The starting design was a nanobody modelled against the HTH-type transcriptional activator hxlR from Bacteroidales, with its three CDR loops lying across a mostly helical surface.

Target sequence: MNSLQLQENLKKYTRIEDCPIRNVLSRFSSKWAMLILCVLSENEATRFNTIGKAIPDISPKVLTETLKNLETDGLVRRKLYAEIPPRVEYSLTELGQSLIPILNNLISWAMDNSAYISKRKKKKSDIH

Starting nanobody: EVQLVESGGGLVQAGGSLRLSCVASGIDGNILGMAWYRQPPGNERDWVATIFLLTTKYADSVKGRFTVSRDNAKNTLYLQMNSLEPEDTATYYCWDLFRKIWGQGTLVTVSS

In silico complex, binder last:
């Protein structure tokens, strides 16, 4: 991206309501969204119950809401197969797949720094 | 029922090598992020290595000596342990980061 293109992009995002950080990243930055994206990256076409078993602490309500948001944002595809009984599968879209290396880097950073971050929280809590 | 079963532990002389396996059975789908932990006799369980997506991470004490890998076709996690030291003596556990389940452990004893 050249300097002129960068300046034009920054002008696009001068209003809070048009901010890509707030409008886009907040929708999939939750713990649950990240975990679901990871599950779908390691499994082609995956059923609801399979995702839920892979993340045992997610409630079915939260799983449903999060998958719906990810589908709406174009990161996850929901496909209904008209079988008896009906089969529903979830997968990453091309856009969703492009996000996985970025998510991997964020998680790798978190792993490298988790002990330091945990010690600072504990030290702050112990003061008083 | 989902289970993680470790194997490959045993007695080995210092400087030797050992390969541990952790087979995931009864899972619906592939193994995901997985880790190895170890518990030396009379001590707490310590993190050894993690494999997650495209990333592997190691505790400083095992870097360069241990290698984690996985075979998704067999739903199996491996830990290759080289240049073993008596301080590596422990029960080794695998842990599924997503499903939050432990294996039962396999004992590794390194004699001097």

Residues are numbered sequentially along each chain, not by an antibody scheme. CDR1 lay over target V39, E42, N43 and T50, and CDR3 reached target L35, C38, V39, A54 and D57. CDR2 ran from target C38 and E42 to the helix carrying N104, I107, S108, M111 and D112, while the nanobody's framework R70 formed a salt bridge with target E42.

All structures, and every verdict on whether a mutation helped or hurt binding, came from computation rather than measurement. Each trial mutated the incumbent, the best design so far, and was compared with it. Mutations always refer to the nanobody.

## Trial 1: L54->Q/F98->M

L54 in CDR2 rested on target N104 and hydrogen-bonded to it through its backbone, while F98 in CDR3 covered target L35, C38 and V39. Predicted binding was improved, and the double mutant became the incumbent. Q54 only grazed target N104, but M98 lay against target L35, I55 and P56, a hydrophobic patch that may suit its flexible chain. CDR1 also shifted, with D28 gaining a salt bridge to target K53, so the benefit could not be traced to one mutation.

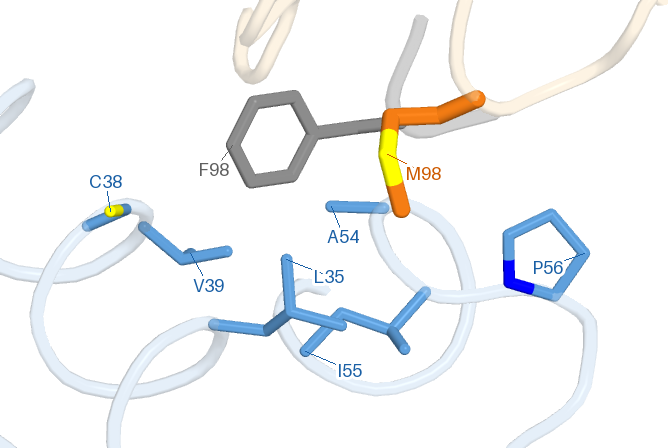
F98->M near target L35, I55 and P56, with the old side chain in gray, the new one in orange and target residues in blue. These views use one predicted model apiece and draw its polar contacts as dashes; the text follows the consensus of the predictions, so the two can differ.

## Trial 2: D28->F/T50->V/F52->N

D28 paired with target K53, while the nanobody's T50 and F52 touched target M111 and I107, respectively. The variant came out far behind in the prediction, with no reliable bound structure. Losing a charge pair and an aromatic contact together may have been too much.

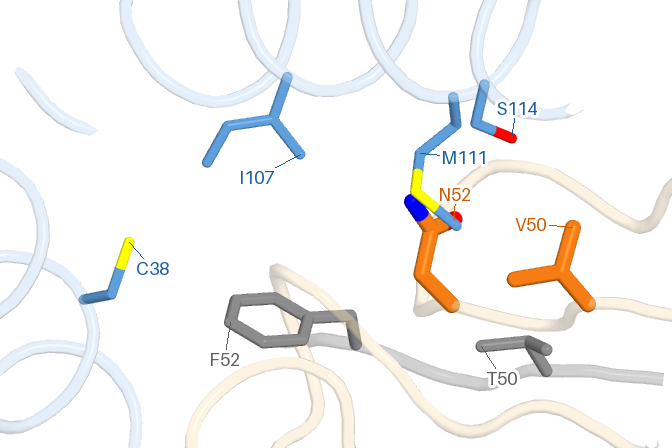
F52->N and T50->V near target C38, I107 and M111.

## Trial 3: L53->S

L53 in CDR2 sat against target C38, E42 and I107. The mutant was expected to be a stronger binder and became the incumbent. S53 stayed on target C38 and hydrogen-bonded to E42, suggesting that a small hydroxyl suited that carboxylate better than a hydrocarbon did.

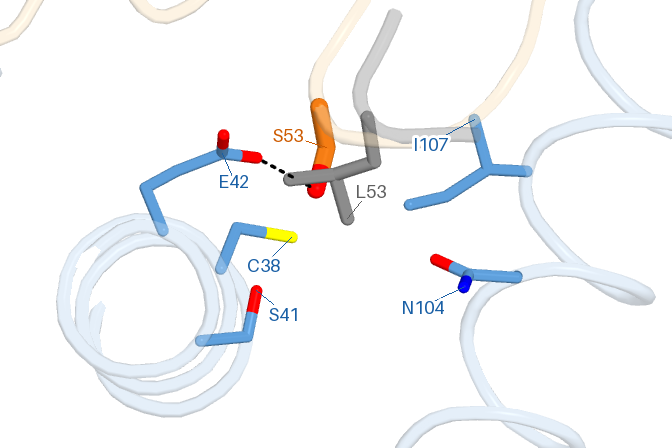
L53->S near target C38, E42 and I107.

## Trial 4: D28->T/S53->Y/T55->M

D28 held its salt bridge to target K53, S53 bonded to target E42, and T55 rested on target S108 and M111. These mutations were expected to reduce affinity. T28 kept a hydrogen bond to target K53, Y53 spread widely and bonded to target S41 and N104, and M55 added contact with N104. The broader footprint apparently did not repay the lost salt bridge and the lost hydrogen bond to target E42.

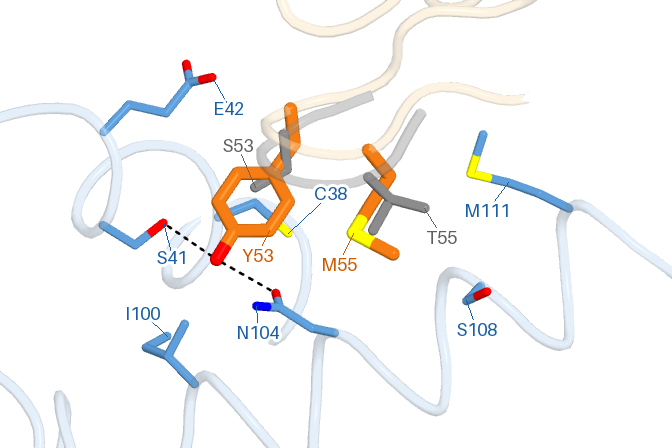
S53->Y and T55->M near target S41, E42, N104 and M111.

## Trial 5: K57->N

K57 in CDR2 lay along target S108 and M111, with a hydrogen bond to S108 and a salt bridge to D112. By the model, the mutant was less likely to bind. N57 touched target M111 and bonded to its backbone, but this short, neutral residue lost S108 and D112, which probably explained the decline.

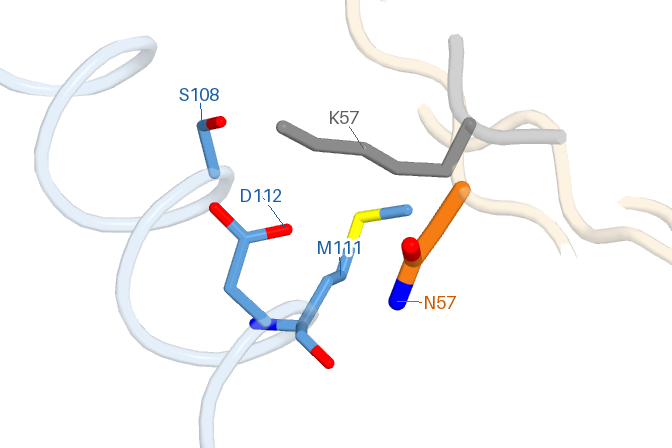
K57->N near target S108, M111 and D112.

## Trial 6: L32->I/F52->P

L32 in CDR1 covered target C38 and V39, and F52 met target I107. Predicted binding was greatly reduced, and the model could not place the nanobody with confidence. Proline may have distorted CDR2, or isoleucine's branching may have fitted poorly.

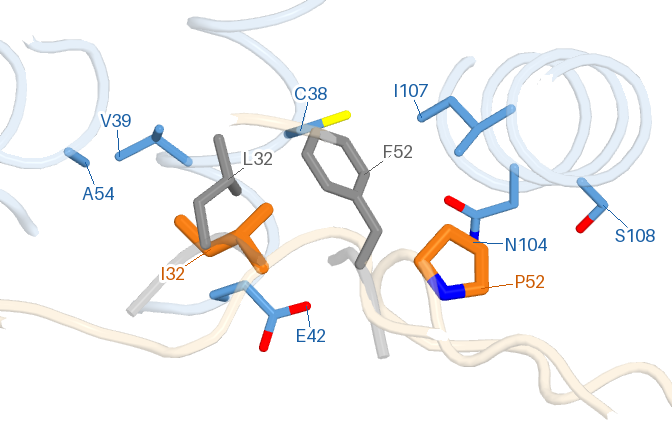
L32->I and F52->P near target C38, V39 and I107.

## Trial 7: K57->H

This trial returned to the lysine that bonded to target S108 and D112. The mutant came out behind in the prediction. H57 still touched target S108 and M111 but made neither polar interaction, plausibly because histidine is shorter and mostly uncharged.

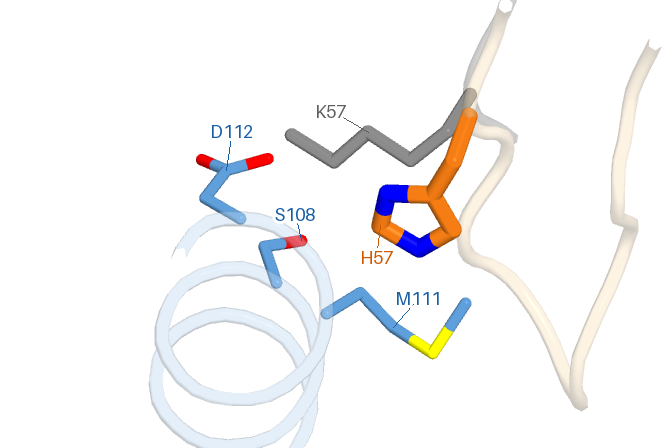
K57->H near target S108, M111 and D112.

## Trial 8: K57->Y

The same lysine, spanning target S108, M111 and D112, was replaced with tyrosine. The result was expected to be a much weaker binder. Y57 kept a hydrogen bond to target S108, but the salt bridge was gone. The ring may also have displaced CDR2, since T55 left target S108 and M111, and Q54 lost a hydrogen bond it had by then formed with target N104.

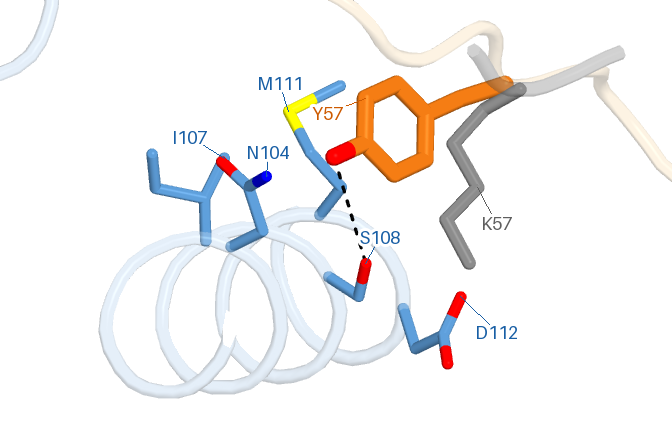
K57->Y near target N104, S108, M111 and D112.

## Trial 9: D28->P/N30->I/R99->Y

In CDR1, D28 paired with target K53 and N30 bonded to target N43, while R99 in CDR3 bonded to the backbone of target K53. The combination was expected to enhance affinity and became the incumbent. P28 rested on target K53 without a salt bridge, I30 settled among target V39, E42, T50 and A54, and Y99 kept the backbone bond while adding contact with target P56. The extra nonpolar contact plausibly outweighed the lost polar bonds, though no mutation was tested alone.

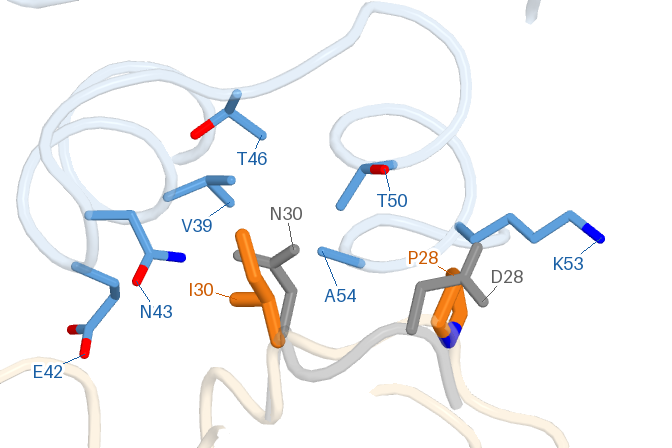
N30->I and D28->P near target V39, E42, T50, K53 and A54.

## Trial 10: S53->L/Q54->M/Y99->R

S53 bonded to target E42, Q54 to target S41 and N104, and Y99 to the backbone of target K53, beside P56. Predicted binding was reduced. R99 reproduced the tyrosine's contacts, whereas L53 touched target E42 without a hydrogen bond and M54 only brushed target N104. The missing CDR2 hydrogen bonds were a likely cause.

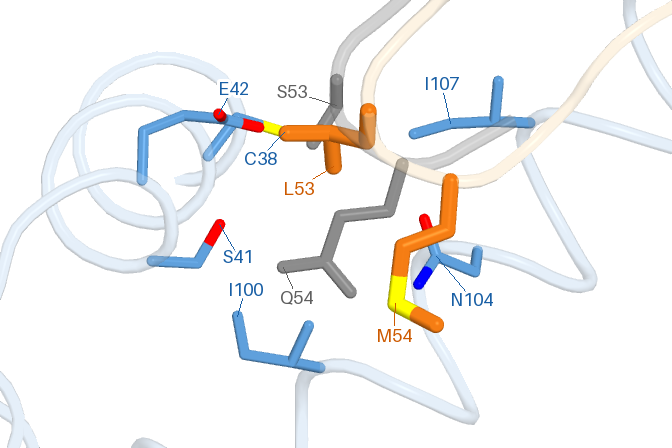
S53->L and Q54->M near target S41, E42 and N104.

## Trial 11: L32->G

L32 lay on target C38 and V39. The mutant was far less likely to bind, by the model. G32 made no lasting contact, and nearby I30 came away from target V39, T50 and A54. The leucine thus seemed both to cover a hydrophobic patch and to hold CDR1 in position.

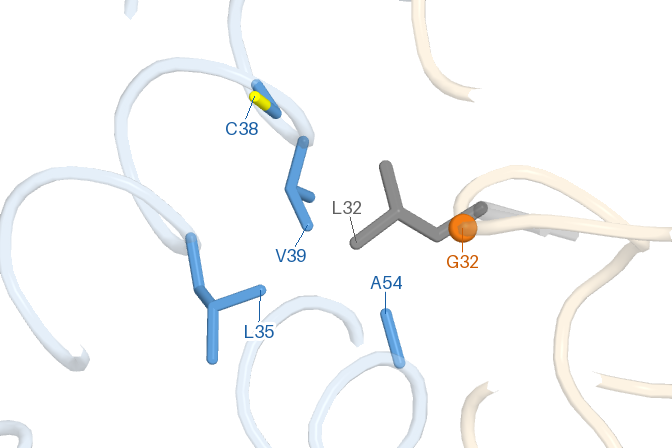
L32->G near target C38, V39 and A54.

## Trial 12: L32->Y/S53->G/Y99->F

L32 covered target C38 and V39, S53 bonded to target E42, and Y99 met target K53 and P56. The variant fell far behind in the prediction. No dependable complex emerged, so contacts could not explain a result that involved all three loops.

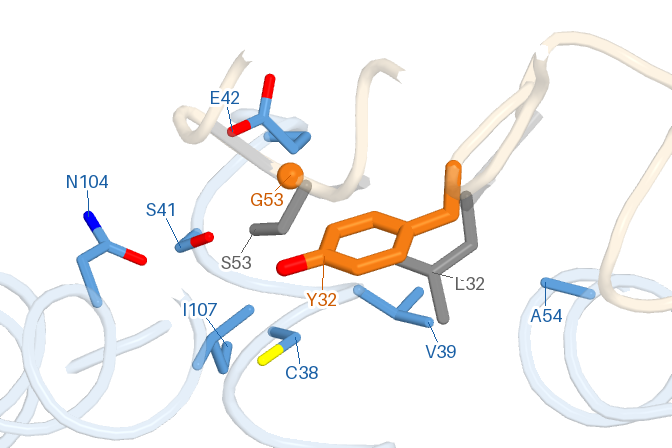
L32->Y and S53->G near target C38, V39 and E42.

## Trial 13: S53->A/Y99->G

S53 touched target C38 and bonded to E42, while Y99 lay on target P56 and bonded to the K53 backbone. The pair was expected to reduce affinity. A53 kept only target C38, and G99 scarcely reached target P56. Losing the hydroxyl, the ring or both could have been responsible.

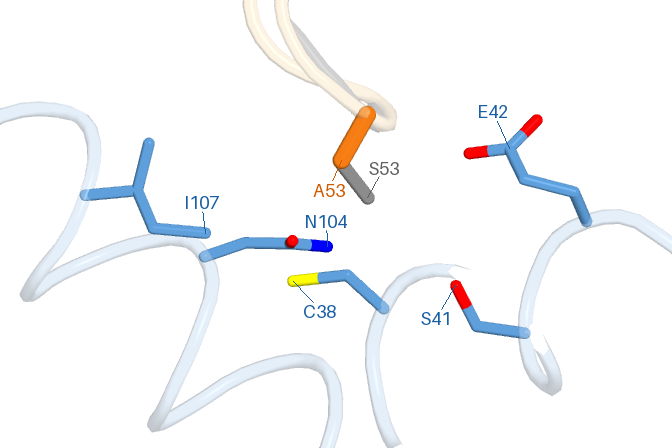
S53->A near target C38 and E42.

## Trial 14: I30->W/L32->Y/Y99->T

I30 sat among target V39, E42, T50 and A54, L32 on target C38 and V39, and Y99 by target K53 and P56. Predicted binding dropped sharply. Y32 kept the leucine's partners and added target A54, but neither W30 nor T99 held a stable contact, and M98 left target L35 and I55. The larger CDR1 rings may have pried the interface apart.

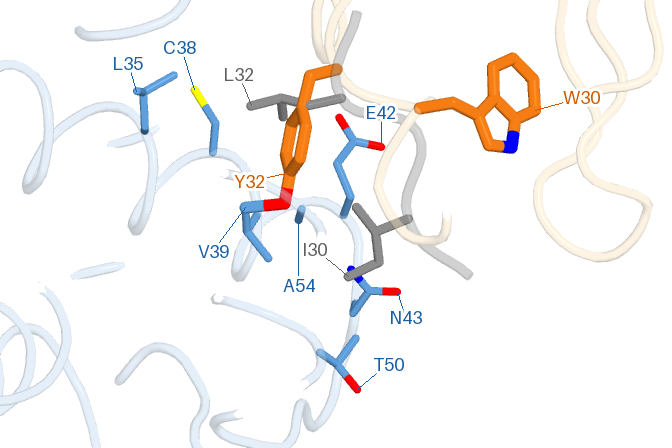
L32->Y and I30->W near target C38, V39, T50 and A54.

## Trial 15: F52->Y

F52 in CDR2 rested on target I107. The mutant was expected to be a weaker binder. Y52 kept that contact and added target M111, so the contacts alone did not explain the loss. Its hydroxyl may have been poorly accommodated among nonpolar neighbors.

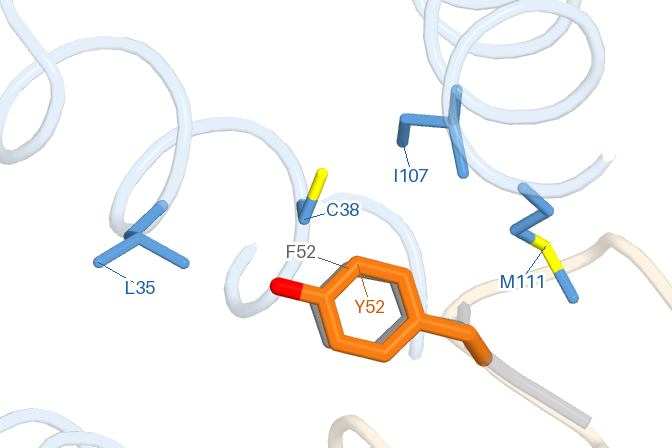
F52->Y near target I107 and M111.

## Trial 16: I30->N/L32->G/Y99->F

I30 and L32 together covered the surface around target C38, V39 and A54, and Y99 met target K53 and P56. By the model, the variant was much less likely to bind, and its placement was uncertain. L32->G had already been very costly alone and may have sufficed here.

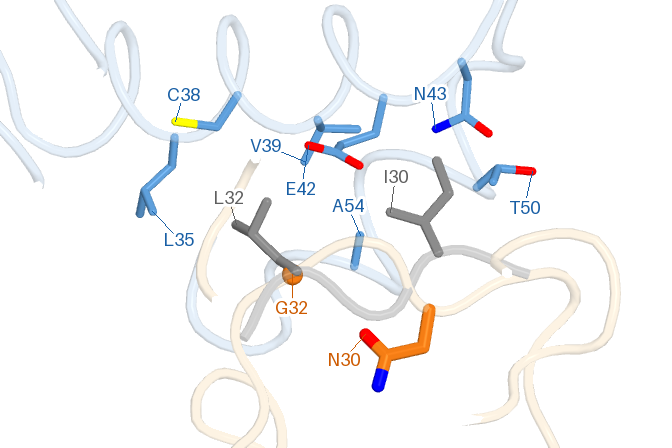
I30->N and L32->G near target C38, V39, T50 and A54.

## Trial 17: F52->W

The phenylalanine on target I107 was exchanged for tryptophan. The mutant came out behind in the prediction. W52 reached target L35 and M111 as well as I107, but S53 left target C38 and Q54 lost its bonds to target S41 and N104. The bigger ring probably made room at its neighbors' expense.

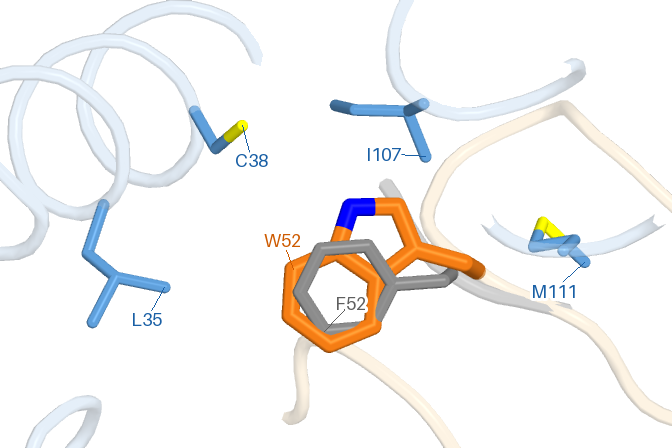
F52->W near target L35, C38, I107 and M111.

## Trial 18: Q54->M/T55->Y/M98->W

Q54 bonded to target S41 and N104, T55 touched target S108 and M111, and M98 lay on target L35, I55 and P56. The mutations were expected to reduce affinity greatly. Y55 gained a hydrogen bond to target D112 and W98 extended to target D57, but M54 made no hydrogen bonds and the nanobody's K57 lost target S108. The added bulk may have disrupted CDR2's polar network.

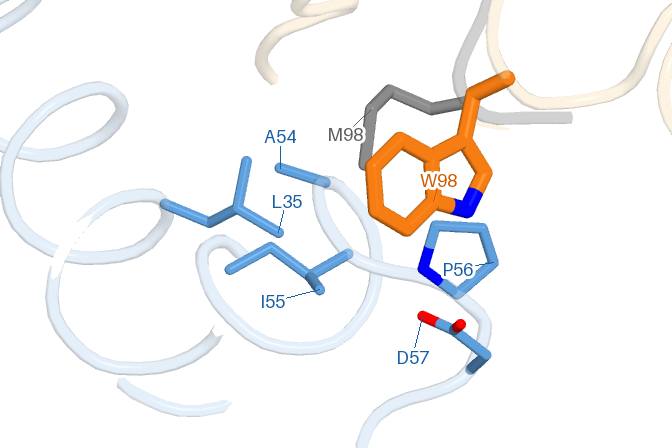
M98->W near target L35, I55, P56 and D57.

## What the predictions favored

The best design came from trial 9 and carried D28->P/N30->I/L53->S/L54->Q/F98->M/R99->Y. It was expected to be a far stronger binder than the start, and its interface was modelled with confidence.

Final nanobody: EVQLVESGGGLVQAGGSLRLSCVASGIPGIILGMAWYRQPPGNERDWVATIFSQTTKYADSVKGRFTVSRDNAKNTLYLQMNSLEPEDTATYYCWDLMYKIWGQGTLVTVSS

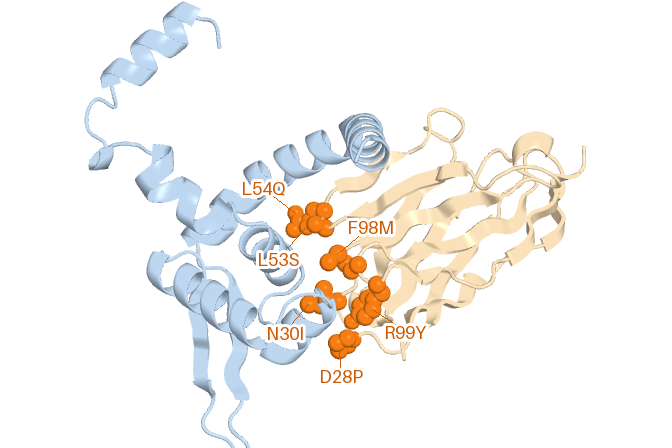
The whole final complex, with the target in pale blue, the nanobody in pale orange and side chains that differ from the start as orange spheres.

The predictions favored moderately sized hydrophobic side chains over the target's nonpolar surface: the nanobody's L32 on target C38 and V39, and its F52 on target I107. They also favored I30 by target V39 and A54, M98 on target L35, I55 and P56, P28 on target K53 and Y99 on target P56, although these arrived only in combinations.

Around that surface, they favored well-matched polar partners: a small hydroxyl at nanobody position 53 for target E42, and a long, positive side chain at position 57 for target S108 and D112. The nanobody's Q54 bonded to target S41 and N104, and its R70, never varied, paired with target E42.

The changes to avoid, by the model, were removing the side chain at nanobody position 32, giving up the charge at 57 and enlarging the ring at 52. Bulkier residues often touched more of the target yet lowered predicted binding, frequently as nearby hydrogen bonds were lost.